Biochemist: The target is a phosphotyrosine protein phosphatase I domain-containing protein from Corynebacterium, with this sequence: MSEILYVSGSNMGMSRIAEGLTRHVAPSVTVFSAGIDVDPDDRGVDEDARLACAEIGARCDGDPLQLTASLADRADVVVVLGDIDVSDHVAPDVATQRWEIRDPADDGIRGVERYRRLRDDLRERIIGVLKELGDDPTAH

The starting design is a 66-residue minibinder: SPREQEIAEIEREMAKLERGMARLDKKLEEAANGNDERLIAYKKKREARYAELLARYEELERERAQ

In silico complex, binder last:
Amino acid sequence: MSEILYVSGSNMGMSRIAEGLTRHVAPSVTVFSAGIDVDPDDRGVDEDARLACAEIGARCDGDPLQLTASLADRADVVVVLGDIDVSDHVAPDVATQRWEIRDPADDGIRGVERYRRLRDDLRERIIGVLKELGDDPTAH
Amino acid sequence: SPREQEIAEIEREMAKLERGMARLDKKLEEAANGNDERLIAYKKKREARYAELLARYEELERERAQ
């Protein structure tokens, strides 16, 4: 069974949604998320992101986690969310993907609706990466 | 069995290392004819881990055959 690591900047929003959605749709997959620049005072999850996940029954729990080389080495694939540089933490032999995700805030969409759109976009991409790994939740 | 589980875990890790070393080989070919000291150091580290796993794998196979 596969292990996936989602990486964002703060690990307060997008990567937490990706982690929670993956666990929700493919509960046998091992999944984590982390941030490249976690504020040590940050706790929990962005409330609007948590609410967007909760609407479909997905849980987003715990505190932000700082990305480390050990965590990245464990993963079968590291998925980088957006235009962030992970080269200080992710060894060059680790399989990586970059997802170019448009933030609805750039179109003036904020709050829970912003995260609903991110959630729906991420869900489609998550199904895609699970298919690539042979863990497709929509297969018979 | 615990032995069969350990063998399977070793085989999975060895396969992952093989894929990673192939990625490093490709990067070394692309990076100025393989002179990147950082990539070379990573490759040596992964080769050492692979050798360690292979030795453990062979030990477990000998024990099973006895």

How does it sit?

Structural biologist: Its two helices cover the target's N-terminus, the helix end and loop from Ala72 to Asp76, and the loop around Pro92 and Asp93. Basic binder residues meet aspartates and backbone groups, while nonpolar surfaces gather around the target's Pro92. All the structures and binding effects here are computed predictions, not experimental measurements. Each mutant is built on, and compared with, the best design so far, the template.

Biochemist: What does histidine do in place of the binder's Gly20?

Structural biologist: Gly20, on the first helix, only grazes the target's Asp93. The change is expected to reduce affinity. No reliable binding arrangement emerges, but perhaps a rigid ring so near the backbone fits poorly.

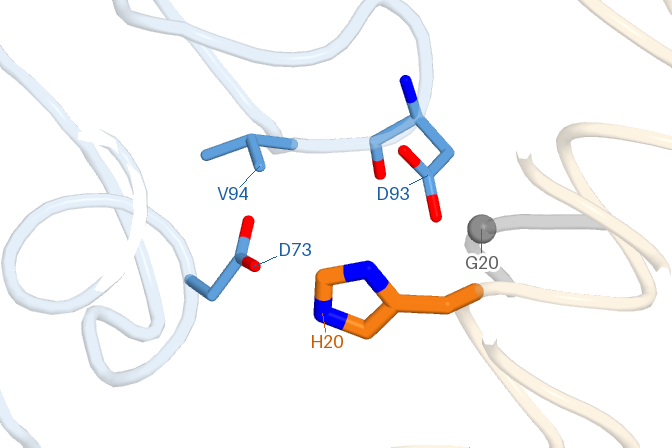
Histidine (orange) in place of Gly20 (gray), with target residues Asp73, Asp93 and Val94 (blue). These views use one predicted model apiece and draw its polar contacts as dashes; only those that persist from model to model count as bonds in the text.

Biochemist: And aspartate in place of Gly20, with glutamate in place of Arg38?

Structural biologist: Gly20 lies by the target's Asp93, and Arg38, on the second helix, hydrogen-bonds to the target's Ser87 backbone. The pair is predicted to destabilize the complex, leaving its geometry uncertain. Repulsion from Asp93 is plausible, though either change could be responsible.

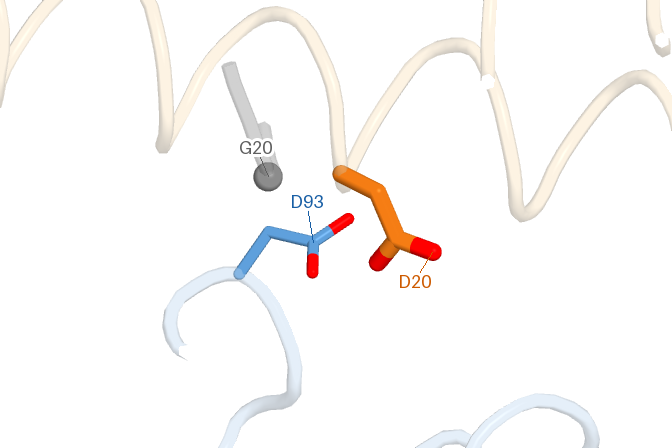
Aspartate in place of Gly20, with the target's Asp93.

Biochemist: What about histidine in place of Arg12?

Structural biologist: Arg12, on the first helix, hydrogen-bonds to the target's Met1 backbone and forms a salt bridge with its Asp76. Histidine is expected to enhance affinity, so this mutant becomes the template. His12 hydrogen-bonds to Asp76, and the binder's Lys16 now rests against that aspartate too, although Arg38 loses its backbone bond. The shorter side chain may let this end sit more snugly.

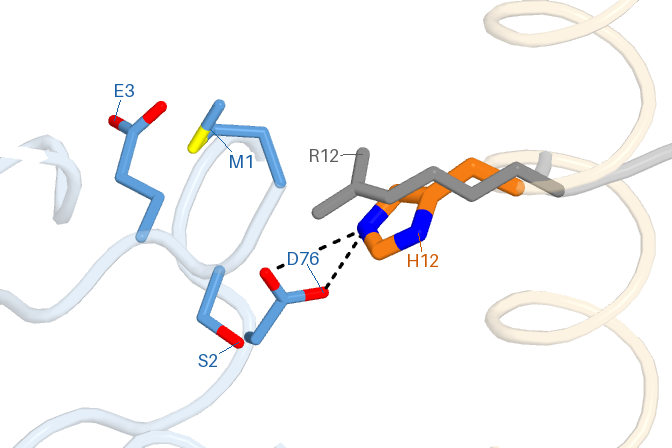
Histidine in place of Arg12, with the target's Met1, Ser2, Glu3 and Asp76.

Biochemist: Suppose isoleucine goes in place of Lys27?

Structural biologist: Lys27 reaches from the first helix to lie against the target's Pro92. This change is predicted to destabilize the complex. Isoleucine only brushes the proline, probably because its short, branched chain lacks lysine's reach.

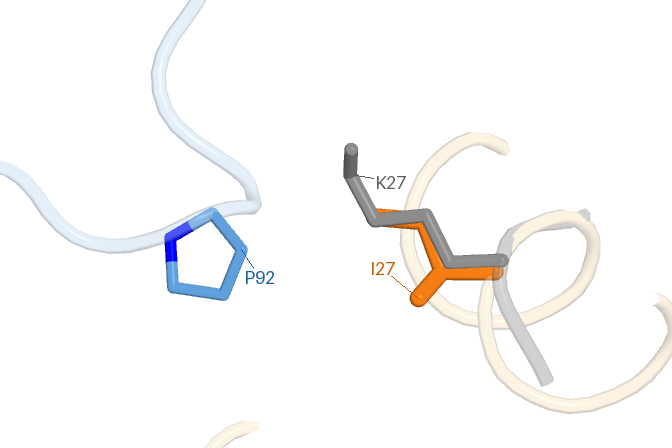
Isoleucine in place of Lys27, with the target's Pro92.

Biochemist: How does glycine fare in place of Leu39?

Structural biologist: Leu39 meets the same target proline from the second helix. Glycine is expected to reduce affinity sharply, and the binder cannot be placed reliably. It removes a nonpolar side chain and may also loosen the helix.

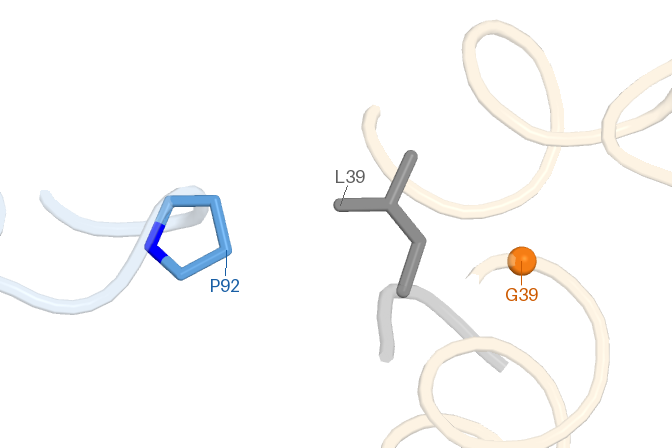
Glycine in place of Leu39, overlaid on the template's pose, with the target's Pro92.

Biochemist: What about valine in place of Arg23, together with leucine in place of Tyr42?

Structural biologist: Arg23 hydrogen-bonds to the target's Asp93 backbone and touches its Ala95, while Tyr42 covers the target's Ala91 and Pro92. Together the changes are predicted to stabilize the complex, and both enter the template. Val23 rests on Asp93, Leu42 keeps tyrosine's partners, and the binder's Lys45 gains a salt bridge to the target's Asp73. The binder's Leu24 and Leu39 ease away from Pro92, and its Arg46 loses packing against Asp93 but keeps the salt bridge. Smaller side chains may let the helices resettle, though neither change can be credited alone.

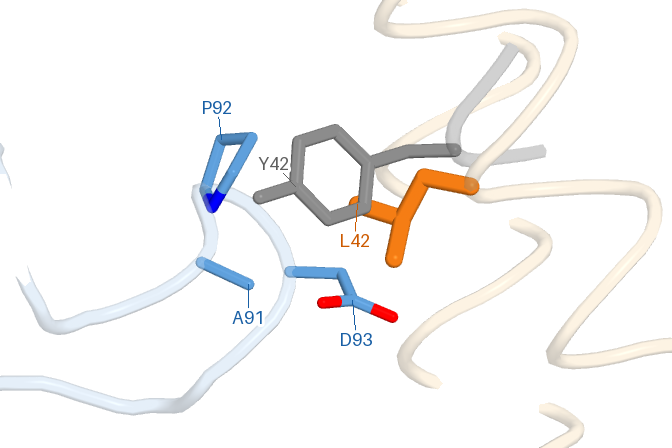
Leucine in place of Tyr42, with the target's Ala91, Pro92 and Asp93.

Biochemist: And alanine in place of Gln5, with methionine in place of Lys27?

Structural biologist: Gln5 has no consistent target partner, and Lys27 still leans on the target's Pro92. This mutant is predicted to destabilize the complex severely. It has no dependable docking position, and the contacts do not explain so large an effect.

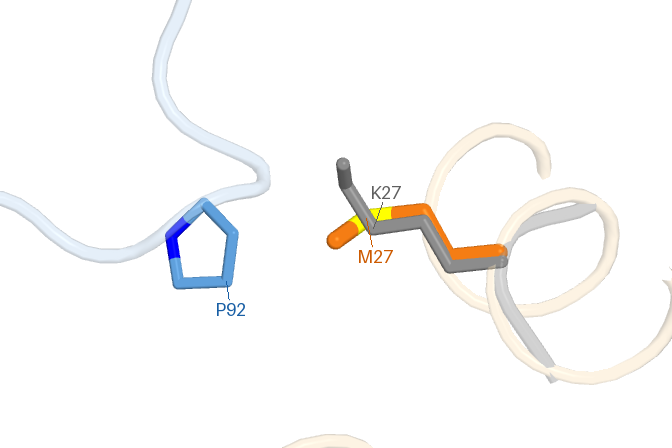
Methionine in place of Lys27, overlaid on the template's pose, with the target's Pro92.

Biochemist: What happens with serine in place of Lys16?

Structural biologist: From the first helix, Lys16 hydrogen-bonds to the backbone of the target's Asp73, Arg74 and Ala75. Serine is expected to reduce affinity greatly, and no clear binding mode remains. Carbonyls exposed at a helix end suit a positive charge, whereas serine is neutral and probably too short to reach them.

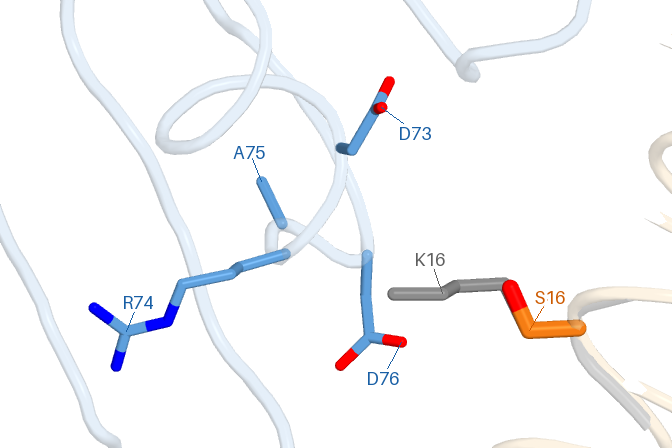
Serine in place of Lys16, overlaid on the template's pose, with the target's Asp73, Arg74, Ala75 and Asp76.

Biochemist: Consider arginine in place of Lys16, valine in place of Leu39 and lysine in place of Arg46.

Structural biologist: Lys16 holds that helix end, Leu39 now just skims the target's Pro92, and Arg46, on the second helix, forms salt bridges with the target's Asp73 and Asp93. The combination is predicted to destabilize the complex. The binder docks differently, with Arg16 grazing the target's Ser28 and Val39 lacking a regular partner. Lys46 hydrogen-bonds to the target's Ser2 and the backbone of its Leu133, touches its Gly134 and pairs with its Asp135. Since the charges are conserved, side-chain shape seems to matter too.

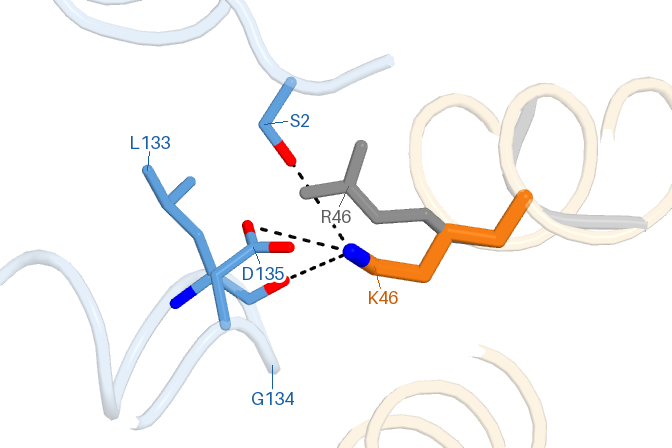
Lysine in place of Arg46, the template overlaid on the mutant's pose, with the target's Ser2, Leu133, Gly134 and Asp135.

Biochemist: What of asparagine in place of Gly20 and leucine in place of Arg46?

Structural biologist: Gly20 hardly reaches the target's Asp93, while Arg46 links that aspartate and Asp73. These changes are expected to reduce affinity substantially. The binder relocates, with Asn20 lying against the target's Leu65 and Gln66 and hydrogen-bonding to the latter's backbone, and Leu46 brushing the target's Ser70. Losing the salt bridges may release it from the original site.

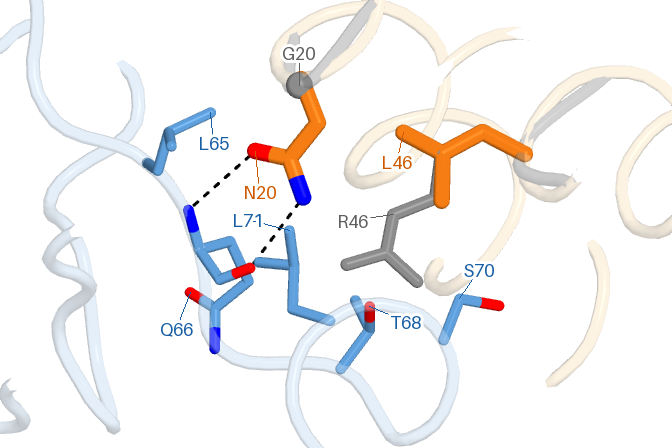
Asparagine in place of Gly20 and leucine in place of Arg46, the template overlaid on the mutant's pose, with the target's Leu65, Gln66 and Ser70.

Biochemist: How about phenylalanine in place of Leu24, aspartate in place of Leu42 and glutamate in place of Arg46?

Structural biologist: Leu24 touches the target's Asp93, Leu42 covers its Ala91 and Pro92, and Arg46 pairs with its Asp73 and Asp93. The trio is predicted to destabilize the complex strongly, with no trustworthy placement. New carboxylates facing an acidic patch are likely to be repelled, and phenylalanine's share cannot be separated.

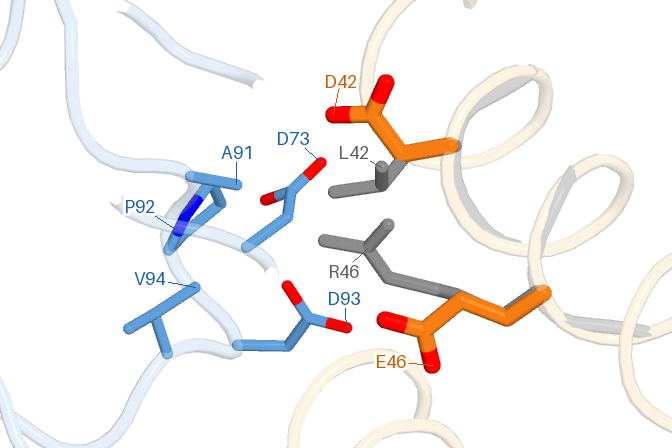
Glutamate in place of Arg46 and aspartate in place of Leu42, overlaid on the template's pose, with the target's Asp73 and Ala91 through Val94.

Biochemist: And leucine in place of Gly20, with isoleucine in place of Arg46?

Structural biologist: Again, Gly20 makes glancing contact with the target's Asp93, and Arg46 holds both aspartates. This mutant is expected to reduce affinity by a wide margin. Its docking is unresolved, but neither newcomer can offset the target's negative charges, a plausible cause.

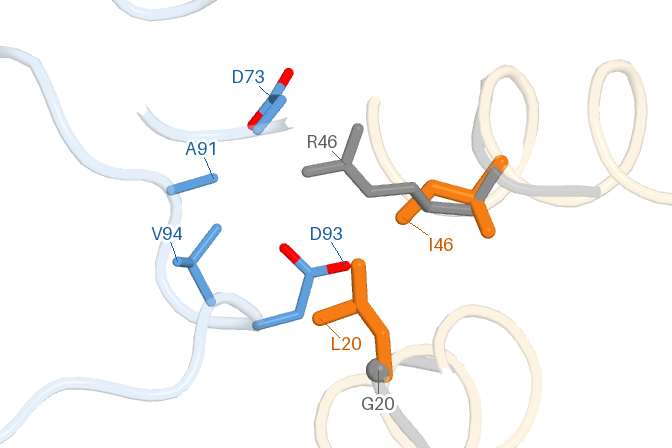
Isoleucine in place of Arg46 and leucine in place of Gly20, overlaid on the template's pose, with the target's Asp73, Ala91, Asp93 and Val94.

Biochemist: What about arginine in place of Gly20, histidine in place of Leu53 and glycine in place of Glu59?

Structural biologist: Gly20 skims the target's Asp93, while Leu53 and Glu59, on the second helix, make no lasting target contact. The set is predicted to stabilize the complex and joins the template. Arg20 hydrogen-bonds to the backbone of the target's Asp73 and Ala75, taking over from the binder's Lys16, and lies along the target's Asp93 and Val94. The binder's Leu42 also gains contact with Asp93. His53 and Gly59 stay out of the interface, so arginine's reach and charge are the likeliest explanation, though no mutant isolates it.

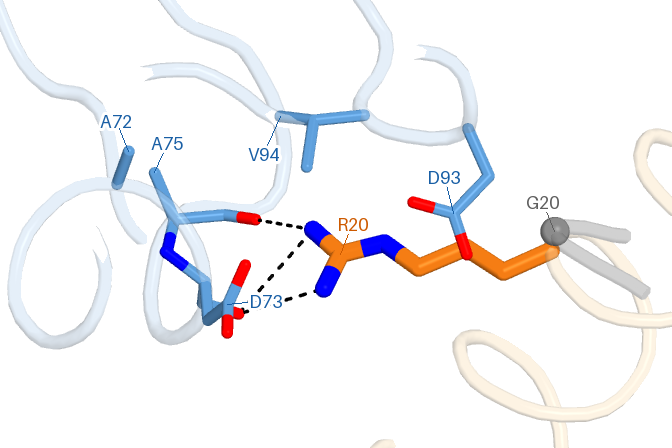
Arginine in place of Gly20, with the target's Ala72, Asp73, Ala75, Asp93 and Val94.

Biochemist: Suppose aspartate goes in place of His12, and asparagine in place of Val23?

Structural biologist: His12 nestles against the target's Met1 and Asp76, hydrogen-bonding to the latter, and Val23 sits on the target's Asp93. The pair is expected to reduce affinity steeply, and no convincing arrangement appears. Asp12 may repel Asp76, while asparagine may pack less well than valine.

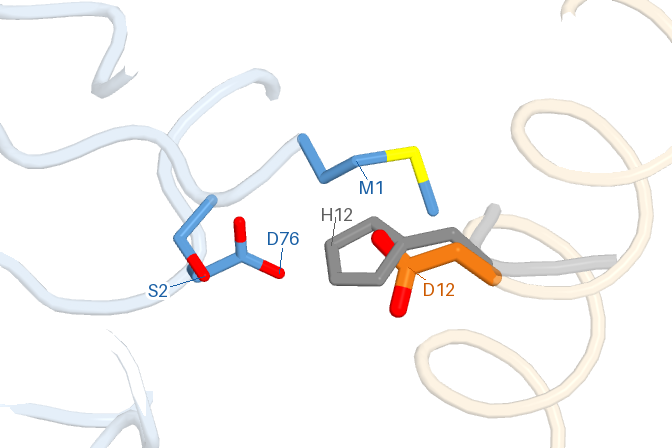
Aspartate in place of His12, overlaid on the template's pose, with the target's Met1, Ser2 and Asp76.

Biochemist: What does tyrosine do in place of His12?

Structural biologist: Histidine's target partners are again Met1 and Asp76. Tyrosine is predicted to destabilize the complex. Yet it keeps those interactions and adds a hydrogen bond to the Met1 backbone, while the binder's Lys16 gains a salt bridge to Asp76. The contacts do not account for this outcome.

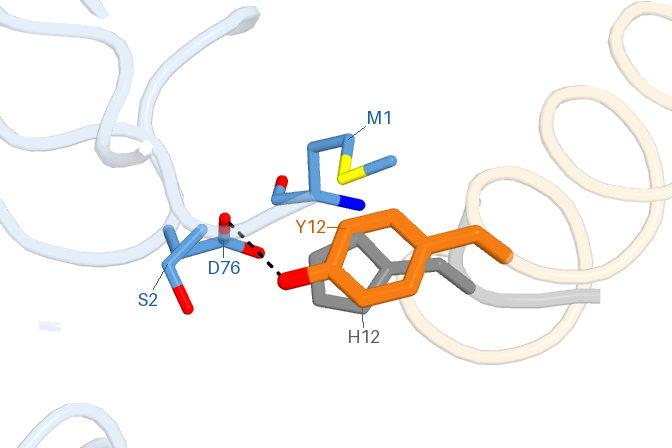
Tyrosine in place of His12, with the target's Met1, Ser2 and Asp76.

Biochemist: And methionine in place of Lys27 on its own?

Structural biologist: Lys27 lies against the target's Pro92. The change is expected to leave affinity about the same, and the template keeps lysine. Methionine preserves the contact, suggesting that reach matters more than charge. That casts suspicion on alanine in place of Gln5 in the earlier pairing, although the template differs.

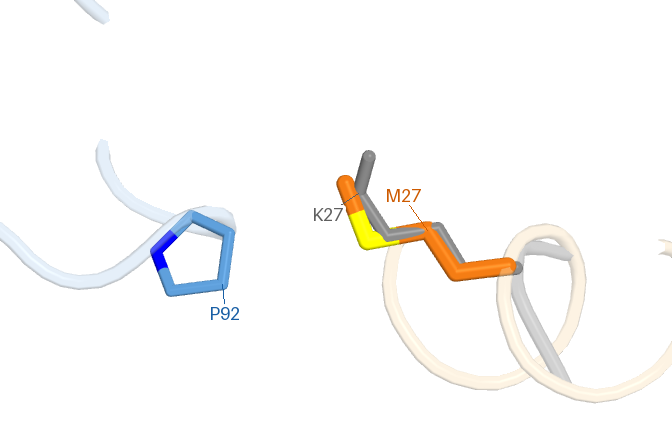
Methionine in place of Lys27, with the target's Pro92.

Biochemist: What about asparagine in place of His12, valine in place of Arg19 and asparagine in place of Arg46?

Structural biologist: His12 engages the target's Met1 and Asp76, Arg19 just reaches that aspartate, and Arg46 bridges the target's Asp73 and Asp93. This mutant is predicted to destabilize the complex greatly, leaving the binder's position undefined. The lost salt bridges probably contribute, but so may the other changes.

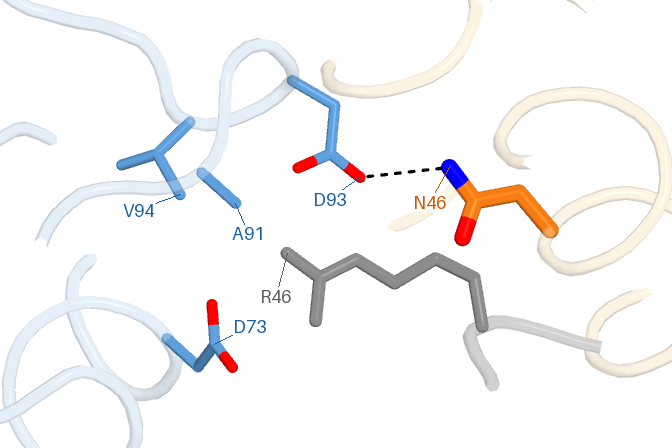
Asparagine in place of Arg46, with the target's Asp73, Ala91, Asp93 and Val94.

Biochemist: Which design comes out best overall?

Structural biologist: The template carrying His12, Arg20, Val23, Leu42, His53 and Gly59. Together these changes are expected to enhance affinity greatly over the start, and the interface is predicted with confidence. Its sequence is: SPREQEIAEIEHEMAKLERRMAVLDKKLEEAANGNDERLIALKKKREARYAEHLARYEGLERERAQ

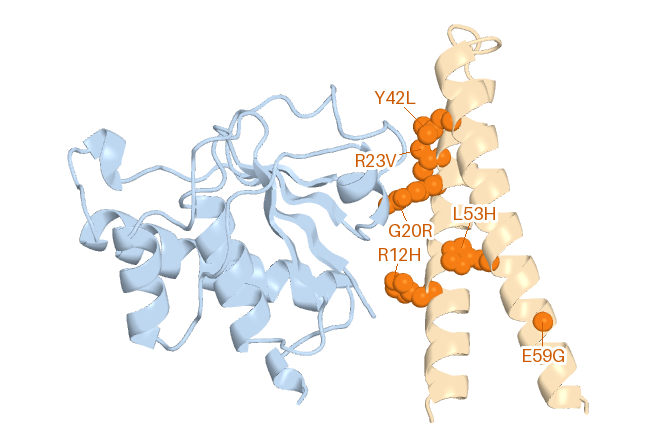
The whole final complex, with the target pale blue, the binder pale orange and side chains that differ from the start as orange spheres.

Biochemist: So what does this target want from a binder?

Structural biologist: The predictions favor long, positive side chains facing its aspartates and exposed backbone. The binder's Lys16 and Arg20 hold the target's backbone from Asp73 to Ala75, Lys45 pairs with Asp73, and Arg46 spans the target's Asp73 and Asp93. At binder position 12, histidine is preferred to arginine or tyrosine beside the target's Asp76. Against the target's loop from Ala91 to Asp93, they favor aliphatic residues at binder positions 23, 24 and 42, and a long, unbranched chain at 27.

They disfavor serine at binder position 16, histidine at 20 and glycine at 39. Every mutant that adds an acid at the interface or replaces Arg46 is also expected to reduce affinity, although those changes always come with others.